# Side-chain changes in an antibody Fv directed at a gene transfer agent protein

The target was a protein from a gene transfer agent, a phage-like system that carries DNA between cells. The site addressed was largely helical, bordered by a loop and a short stretch of strand.

Target sequence: MANPYAGEVALTVDGQTYAMKLTLGVLAELEHELEAGSLVAVVERFEAGQYRTRDVLLLLKAGLRGGGWTGQIGDLAQADIEGGPIHAARAAATLLARAFALPETASGP

Starting antibody Fv: VH: QVQLVQSGAEVKKPGASVKVSCKASGYTFDMLLINWMRQAPGQGLEWMGWISEFFDSATYADKFQGRVTFTLDTSISTAYMELSRLRSDDTAVYYCARQPLIPSEDDPEKWGQGTLVTVSS VL: DVVMTQSPLSLPVTLGQPASISCRSSQSLLFQGGNSYLHWYLQKPGQSPQLLIYLASKRAWGVPDRFSGSGSGTDFTLKISRVEAEDVGVYYCMQSFHGRFTFGQGTKLEIK

Predicted structure:
Amino acid sequence: MANPYAGEVALTVDGQTYAMKLTLGVLAELEHELEAGSLVAVVERFEAGQYRTRDVLLLLKAGLRGGGWTGQIGDLAQADIEGGPIHAARAAATLLARAFALPETASGP
Amino acid sequence: QVQLVQSGAEVKKPGASVKVSCKASGYTFDMLLINWMRQAPGQGLEWMGWISEFFDSATYADKFQGRVTFTLDTSISTAYMELSRLRSDDTAVYYCARQPLIPSEDDPEKWGQGTLVTVSS
Amino acid sequence: DVVMTQSPLSLPVTLGQPASISCRSSQSLLFQGGNSYLHWYLQKPGQSPQLLIYLASKRAWGVPDRFSGSGSGTDFTLKISRVEAEDVGVYYCMQSFHGRFTFGQGTKLEIK
Repeated sequence: MANPYAGEVALTVDGQTYAMKLTLGVLAELEHELEAGSLVAVVERFEAGQYRTRDVLLLLKAGLRGGGWTGQIGDLAQADIEGGPIHAARAAATLLARAFALPETASGP
Repeated sequence: QVQLVQSGAEVKKPGASVKVSCKASGYTFDMLLINWMRQAPGQGLEWMGWISEFFDSATYADKFQGRVTFTLDTSISTAYMELSRLRSDDTAVYYCARQPLIPSEDDPEKWGQGTLVTVSS
Repeated sequence: DVVMTQSPLSLPVTLGQPASISCRSSQSLLFQGGNSYLHWYLQKPGQSPQLLIYLASKRAWGVPDRFSGSGSGTDFTLKISRVEAEDVGVYYCMQSFHGRFTFGQGTKLEIK
């Protein structure tokens, strides 16, 4: 069971449920993979509703790896994610918010 | 800054089809849901479905499945709703709305002005 | 197949008095202990609906602070602390948690 106070978000991939978390190791890995800049840019895109499919997949891969999943991004793109694409996007946004103590759908003034 | 401008009112006979357009300016369609709703005279809001470029897919309310089709033309930032086999109880104001997938203050939801479709014999 | 049930459906209110509208969802709208995907709209006479409250409790830009939302999961409340003449219209709750979105029946607020 995912623990939100530990920054975890549950995601069921191909019938298996993982407690996703952005650990220090996966955050470092994610920073190297982001072509559009820093994690701050990803957060800003989520806040503005401007995120891309790649941002979602990268966050999910990082979170799943933090939860013990060992697949690759290509495996995730073809996986059966419980709740479908809306659930996947919301899980990624929640994961990011919990990692940086941000609201799950952040708003400006 | 985002404006949704819908096509004008239509009068149709039972059995015909109608196609309502919804043109957006100020934002791209990527990362957005375009919702379609209708409201019959004196009645509440009824969700018809959504279409999303992000998901490359559309979802239709059960009531309209098989009669409604949503399409997007992203080159002109325009969404379309086509409703076929019209009946008199399809008389309503039809709305499009640009809805962020994850709501936030910085990405406000915007509704079109509505398109009255009248179906009469 | 999520049913959104509003109460009351008709709400006459004396100007300056509080008003409260209830919305109940047949299924939880709570995403993993985080946000509840429940939103409130006001449709003023002759206008398109406008967003008042998103994610159960967050006010949309420009919405006066006399409007507040509360609740989580299945039971939600919209409150107006002091009703003004401009608050007249029909209030709708709507869920966007499940892939098929649904509206409540609407609550018509009138000044008596």

All structures, and all judgements of how a change affected binding, were computed rather than measured. Residues were numbered sequentially along each chain, not by an antibody scheme.

In the starting model, the heavy chain lay against target residues Q50 to T53 and reached the helix bearing P85, I86 and R90. The light chain met the same helix and the target strand at V9 and A10. Each variant was made from, and compared with, the best design so far, termed the incumbent.

## Heavy-chain S104D

The heavy-chain change S104D was predicted to weaken binding and was not kept. In CDR-H3, the serine had formed a hydrogen bond to the backbone of target E47, whereas the variant could not be placed reliably on the target. Aspartate lacks the hydroxyl donor and would bring a negative charge near a glutamate, either of which may have been unfavorable.

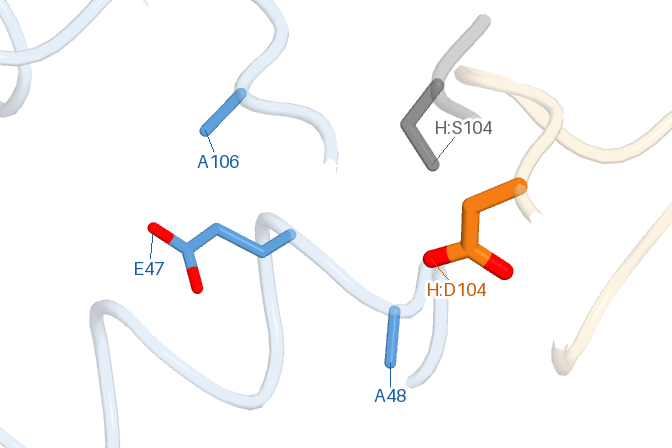
Heavy-chain S104D laid onto the earlier pose, with the old side chain in gray, the new one in orange and target E47, A48 and A106 in blue. Only one of the repeated predictions is pictured each time, with dashes for its possible hydrogen bonds; the text follows the consensus of the predictions, so the two can differ.

## Light-chain Y37K

Light-chain Y37K, in CDR-L1, scored below the starting design, which remained the incumbent. The tyrosine had rested against target R90, and no dependable pose emerged with lysine. An aromatic ring is a good partner for arginine, so the change probably exchanged favorable packing for repulsion between positive charges.

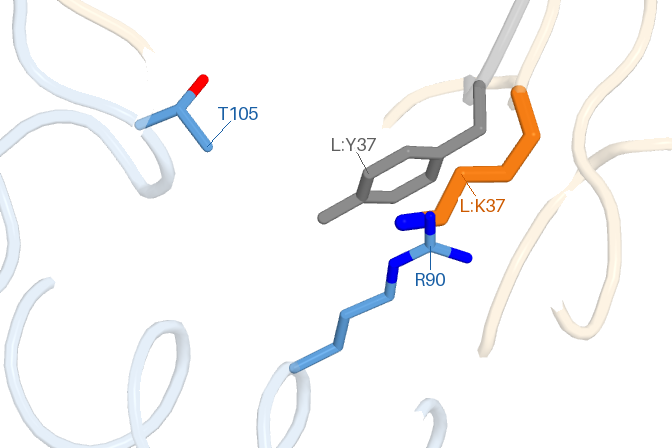
Light-chain Y37K superimposed on the earlier pose, beside target R90 and T105.

## Heavy-chain L101I and D106N

With the heavy-chain changes L101I and D106N, predicted binding was much stronger, and this variant became the incumbent. Within CDR-H3, L101 had packed against target Y51, while I101 made a hydrogen bond from its backbone to target R90. Heavy-chain residue 106 only grazed target E47 in either form, and light-chain F31 lost its contact with target T94.

The β-branched isoleucine may have adjusted the loop backbone, and asparagine may have relieved repulsion from target E47. Because the changes arrived together, neither could be credited alone.

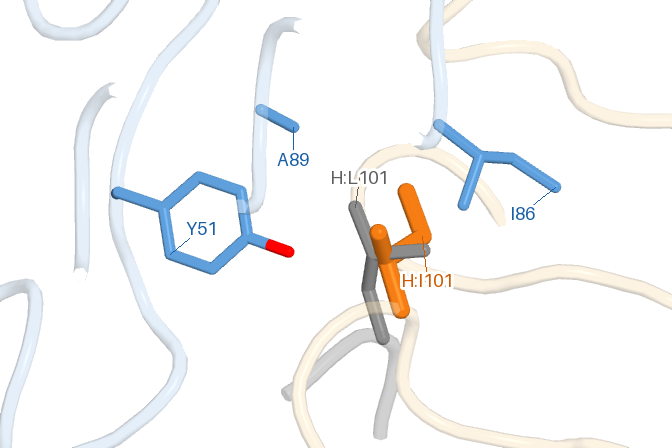
Heavy-chain L101I with target Y51, I86 and A89.

## Light-chain Y37L

Predicted binding was greatly reduced by light-chain Y37L, and the incumbent stood. Without the ring that had lain against target R90, the model gave no trustworthy arrangement of the complex. Since leucine is uncharged, repulsion could not account for both replacements at this position, and loss of the tyrosine itself was the likelier common cause.

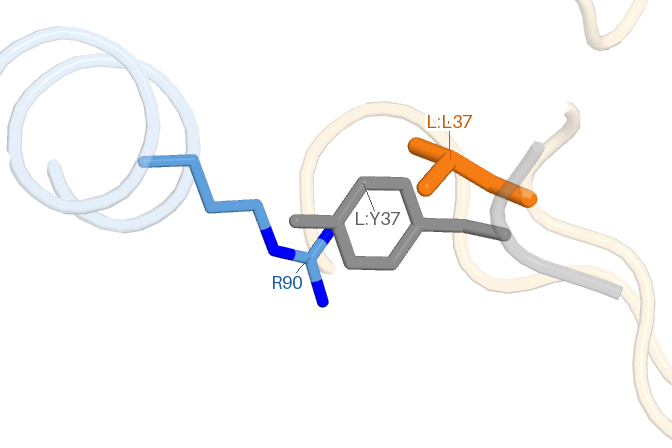
Light-chain Y37L laid onto the earlier pose, next to target R90.

## Light-chain N35D

Light-chain N35D was predicted to be neutral and was not carried forward. The CDR-L1 asparagine had hydrogen-bonded to the backbone of target E104, while aspartate made no persistent contact. That bond, near the target's C-terminus, apparently contributed little.

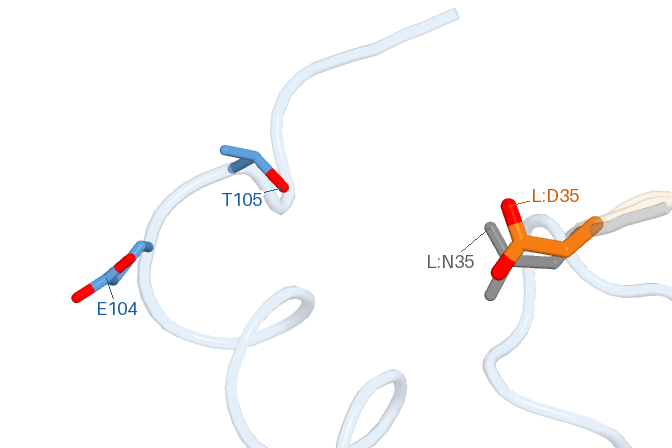
Light-chain N35D with target E104 and T105.

## Light-chain S96T

The CDR-L3 change S96T in the light chain left predicted binding essentially unchanged, so serine was retained. Both residues bonded to target R90 through their backbone, which plausibly explained the tolerance of an added methyl group. Light-chain F31 regained contact with target T94, without evident benefit.

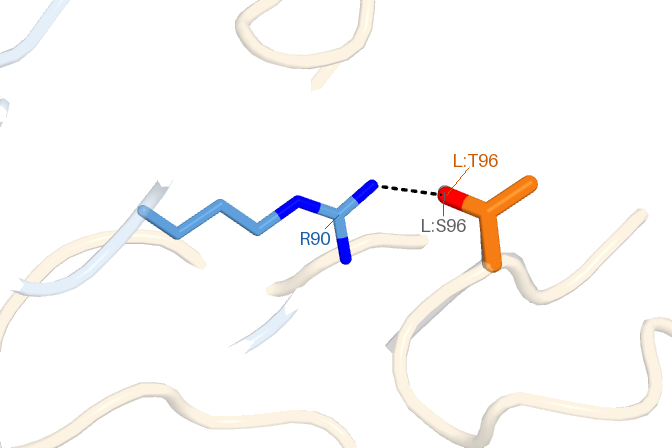
Light-chain S96T beside target R90.

## Heavy-chain F54S and light-chain F31N

The variant combining heavy-chain F54S with light-chain F31N scored far below the incumbent and was discarded. Heavy-chain F54, in CDR-H2, had covered target R52 and T53, and light-chain F31, in CDR-L1, had covered target H87, R90 and A91. The variant had no well-defined binding mode. Small polar residues probably could not replace these broad aromatic surfaces, although the share of each change was unresolved.

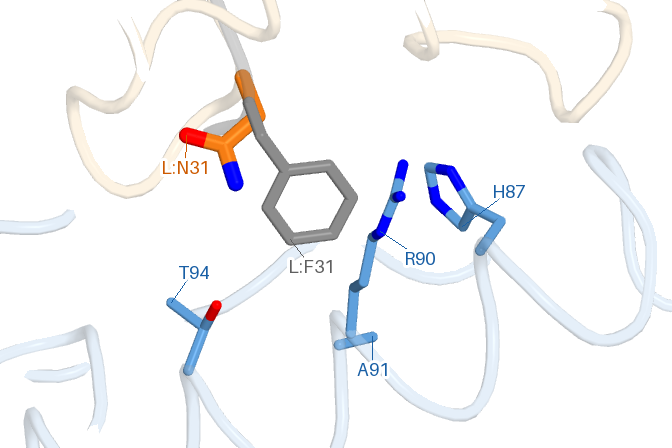
Light-chain F31N overlaid on the earlier pose, with target H87, R90, A91 and T94.

## Heavy-chain I34T and I101L

Together, heavy-chain I34T and I101L scored about level with the incumbent, and neither was adopted. Heavy-chain residue 34, in CDR-H1, had no stable contact with the target before or after. The restored leucine gave up the backbone bond to target R90 and again packed against target Y51.

This result suggested that isoleucine was dispensable and that heavy-chain D106N may have supplied much of the earlier gain. The accompanying I34T, however, could have masked a cost of the reversion.

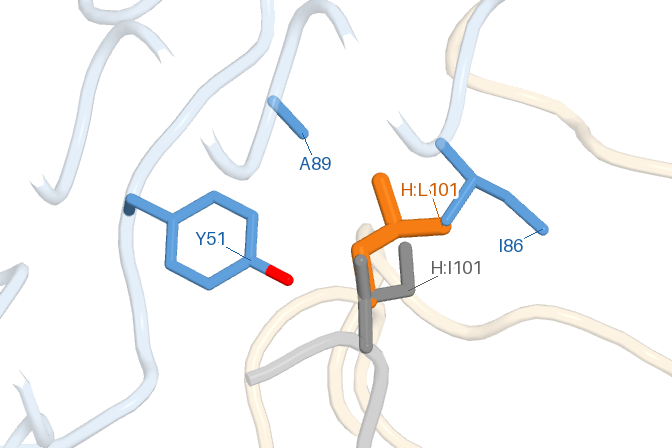
Heavy-chain I101L with target Y51, I86 and A89.

## Light-chain F31D and G33W

The light-chain pair F31D and G33W was predicted to be deleterious, leaving the incumbent in place. In CDR-L1, aspartate kept none of the phenylalanine's contacts with target H87, R90 and A91. Tryptophan, replacing a glycine that had scarcely reached target R98, took over those residues and also met target V9 and T94.

The pose shifted as well. Heavy-chain D30 gained hydrogen bonding to target T53, and heavy-chain I102 reached target A89. Meanwhile, heavy-chain F54 lost target R52, and light-chain Q32 lost both its packing against target V9 and its backbone bond to target R98. Covering the helix from a different position thus seemed to come at the expense of neighboring interactions.

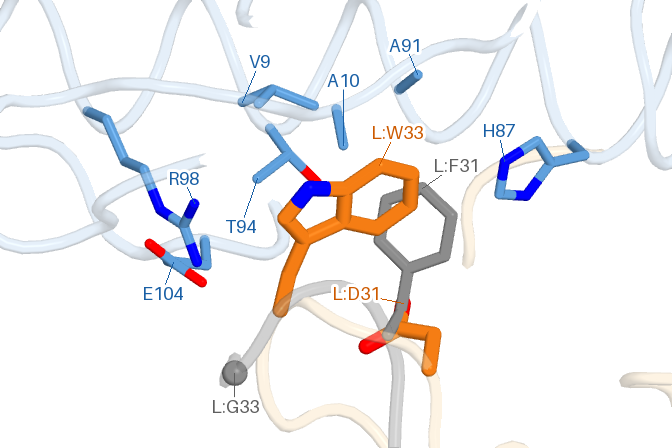
Light-chain G33W and F31D with target V9, A10, H87, A91, T94, R98 and E104.

## Light-chain Y37R

Predicted binding was much weaker with light-chain Y37R, which was rejected. The tyrosine ring beside target R90 was again removed, and the complex could not be modelled with certainty. Arginine offers a flat group, but one with the same charge as its would-be partner. Taken with lysine and leucine, it pointed to a preference for tyrosine, perhaps for its ring.

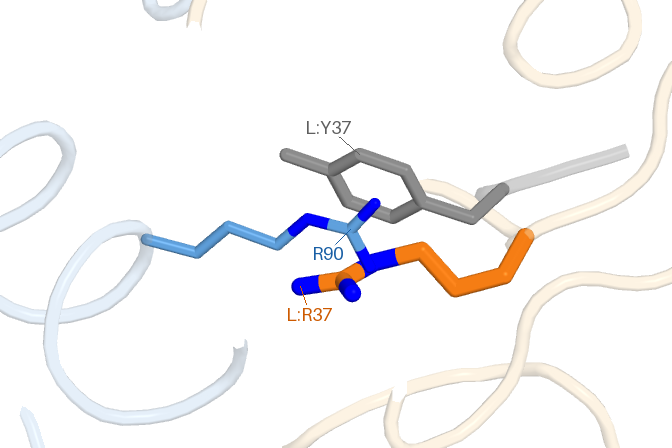
Light-chain Y37R placed on the earlier pose, beside target R90.

## Light-chain Q32S

Light-chain Q32S was predicted to be strongly deleterious and was not retained. This CDR-L1 glutamine had packed against target V9 and A10, hydrogen-bonded to the A10 backbone, and used its own backbone to bond to target R98. The serine variant yielded no reliable pose. Serine was probably too short to reach the strand and hold this edge of the interface.

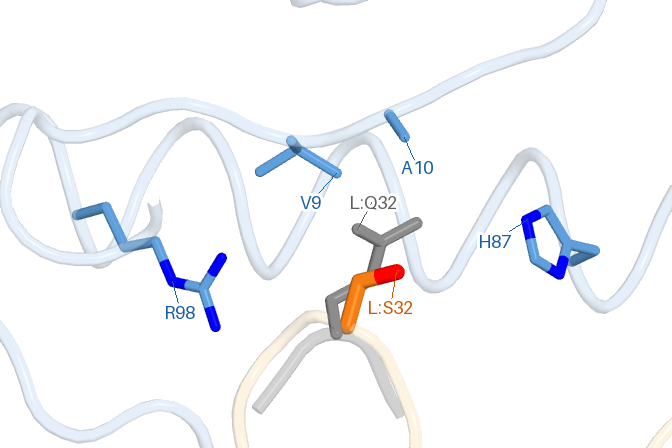
Light-chain Q32S laid onto the earlier pose, with target V9, A10, H87 and R98.

## Heavy-chain D107L

Heavy-chain D107L scored far below the incumbent, so aspartate stayed. This CDR-H3 residue had only brushed target G49, yet the leucine variant could not be positioned with any assurance. So slight a contact did not explain the loss, though a role for aspartate in shaping the loop was possible.

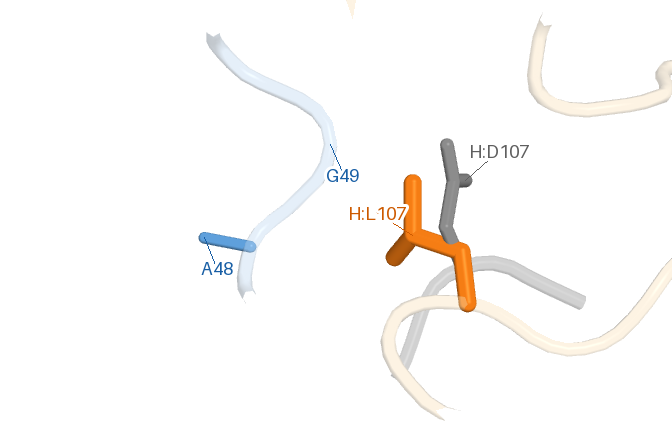
Heavy-chain D107L with target A48 and G49.

## Heavy-chain M31N

Heavy-chain M31N was predicted to strengthen binding and entered the incumbent. The CDR-H1 methionine had leaned on target Y51. Asparagine preserved that contact, added packing against target Q50, and hydrogen-bonded to the backbone of target G49 and Y51. Loops often leave backbone polar groups available, and a short amide probably satisfied these better than methionine could.

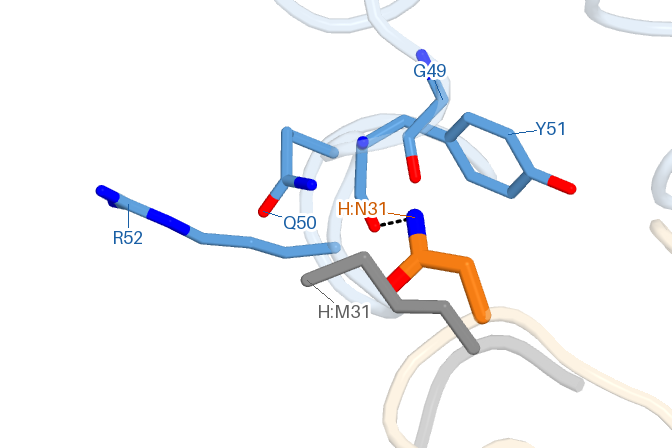
Heavy-chain M31N with target G49, Q50, Y51 and R52.

## Light-chain G33D

Predicted binding was improved by light-chain G33D, and the variant became the incumbent. Glycine had made only marginal contact with target R98, whereas aspartate settled against target T94. Elsewhere, heavy-chain I102 lost contact with target F46 and A93. The new packing may have been helped by attraction to the nearby target R98, although no salt bridge was seen.

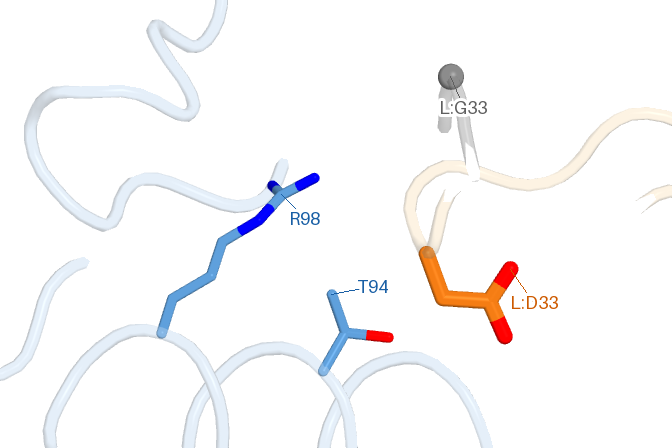
Light-chain G33D with target T94 and R98, the old binder laid onto the new pose.

## Heavy-chain Q99M

With heavy-chain Q99M, predicted binding was about the same, and the incumbent was kept. Neither residue at this CDR-H3 position engaged the target consistently, which fitted the neutral outcome. Heavy-chain F55 lost its contact with target A89 at no apparent cost.

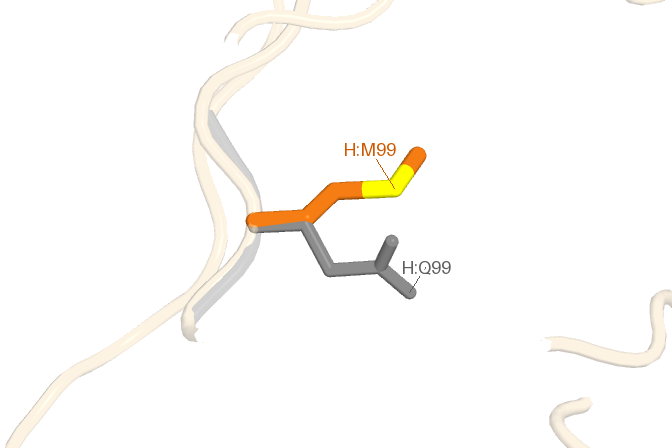
Heavy-chain Q99M, with no target residue near enough to be drawn.

## Light-chain D33T

Light-chain D33T reduced predicted binding and was not adopted. Threonine maintained the packing against target T94 and also touched target E104, so broader contact was not in itself an advantage. The preference for aspartate over both threonine and glycine was consistent with a benefit from negative charge near target R98.

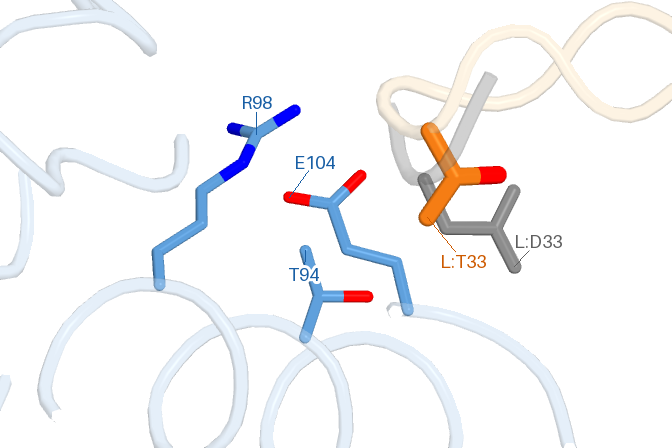
Light-chain D33T with target T94, R98 and E104.

## The final design and the preferences of the site

The best design carried heavy-chain M31N, L101I and D106N together with light-chain G33D. Its predicted binding was much stronger than that of the start, and its interface was modelled with confidence.

Final Fv: VH: QVQLVQSGAEVKKPGASVKVSCKASGYTFDNLLINWMRQAPGQGLEWMGWISEFFDSATYADKFQGRVTFTLDTSISTAYMELSRLRSDDTAVYYCARQPIIPSENDPEKWGQGTLVTVSS VL: DVVMTQSPLSLPVTLGQPASISCRSSQSLLFQDGNSYLHWYLQKPGQSPQLLIYLASKRAWGVPDRFSGSGSGTDFTLKISRVEAEDVGVYYCMQSFHGRFTFGQGTKLEIK

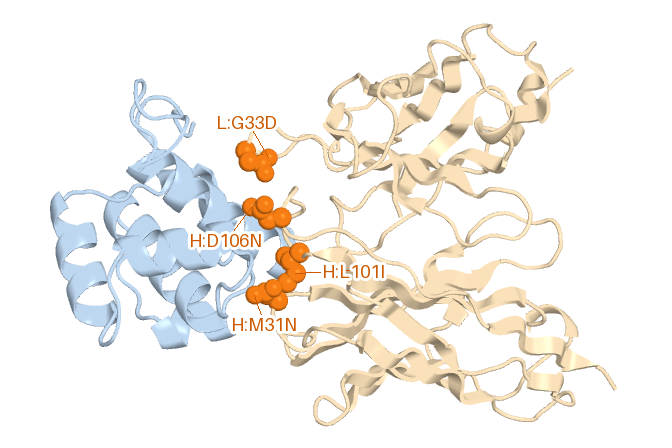
The whole final complex, with the target in pale blue, the binder in pale orange and the side chains that differ from the start as orange spheres.

The predictions favored a binder that surrounded target R90, with packing from light-chain Y37 and F31 and heavy-chain I102, and backbone bonds from light-chain residue 96 and, less critically, heavy-chain residue 101. Heavy-chain F54 supplied an aromatic surface for target Y51 to T53 and V56. Heavy-chain W50 and F55 and light-chain F101 gathered around target I86, although these were never varied.

Around this core, the predictions favored polar side chains matched to their surroundings. These were glutamine at light-chain position 32 for the target strand, asparagine at heavy-chain position 31 for the target loop backbone, and aspartate at light-chain position 33 near target T94 and R98. A neutral amide at heavy-chain position 106 was probably helpful too.

The models argued against basic or aliphatic replacements for light-chain Y37, a shorter residue for light-chain Q32, aspartate at heavy-chain position 104 and leucine in place of heavy-chain D107. They also disfavored variants lacking light-chain F31 or heavy-chain F54, though these rings were removed only in paired changes.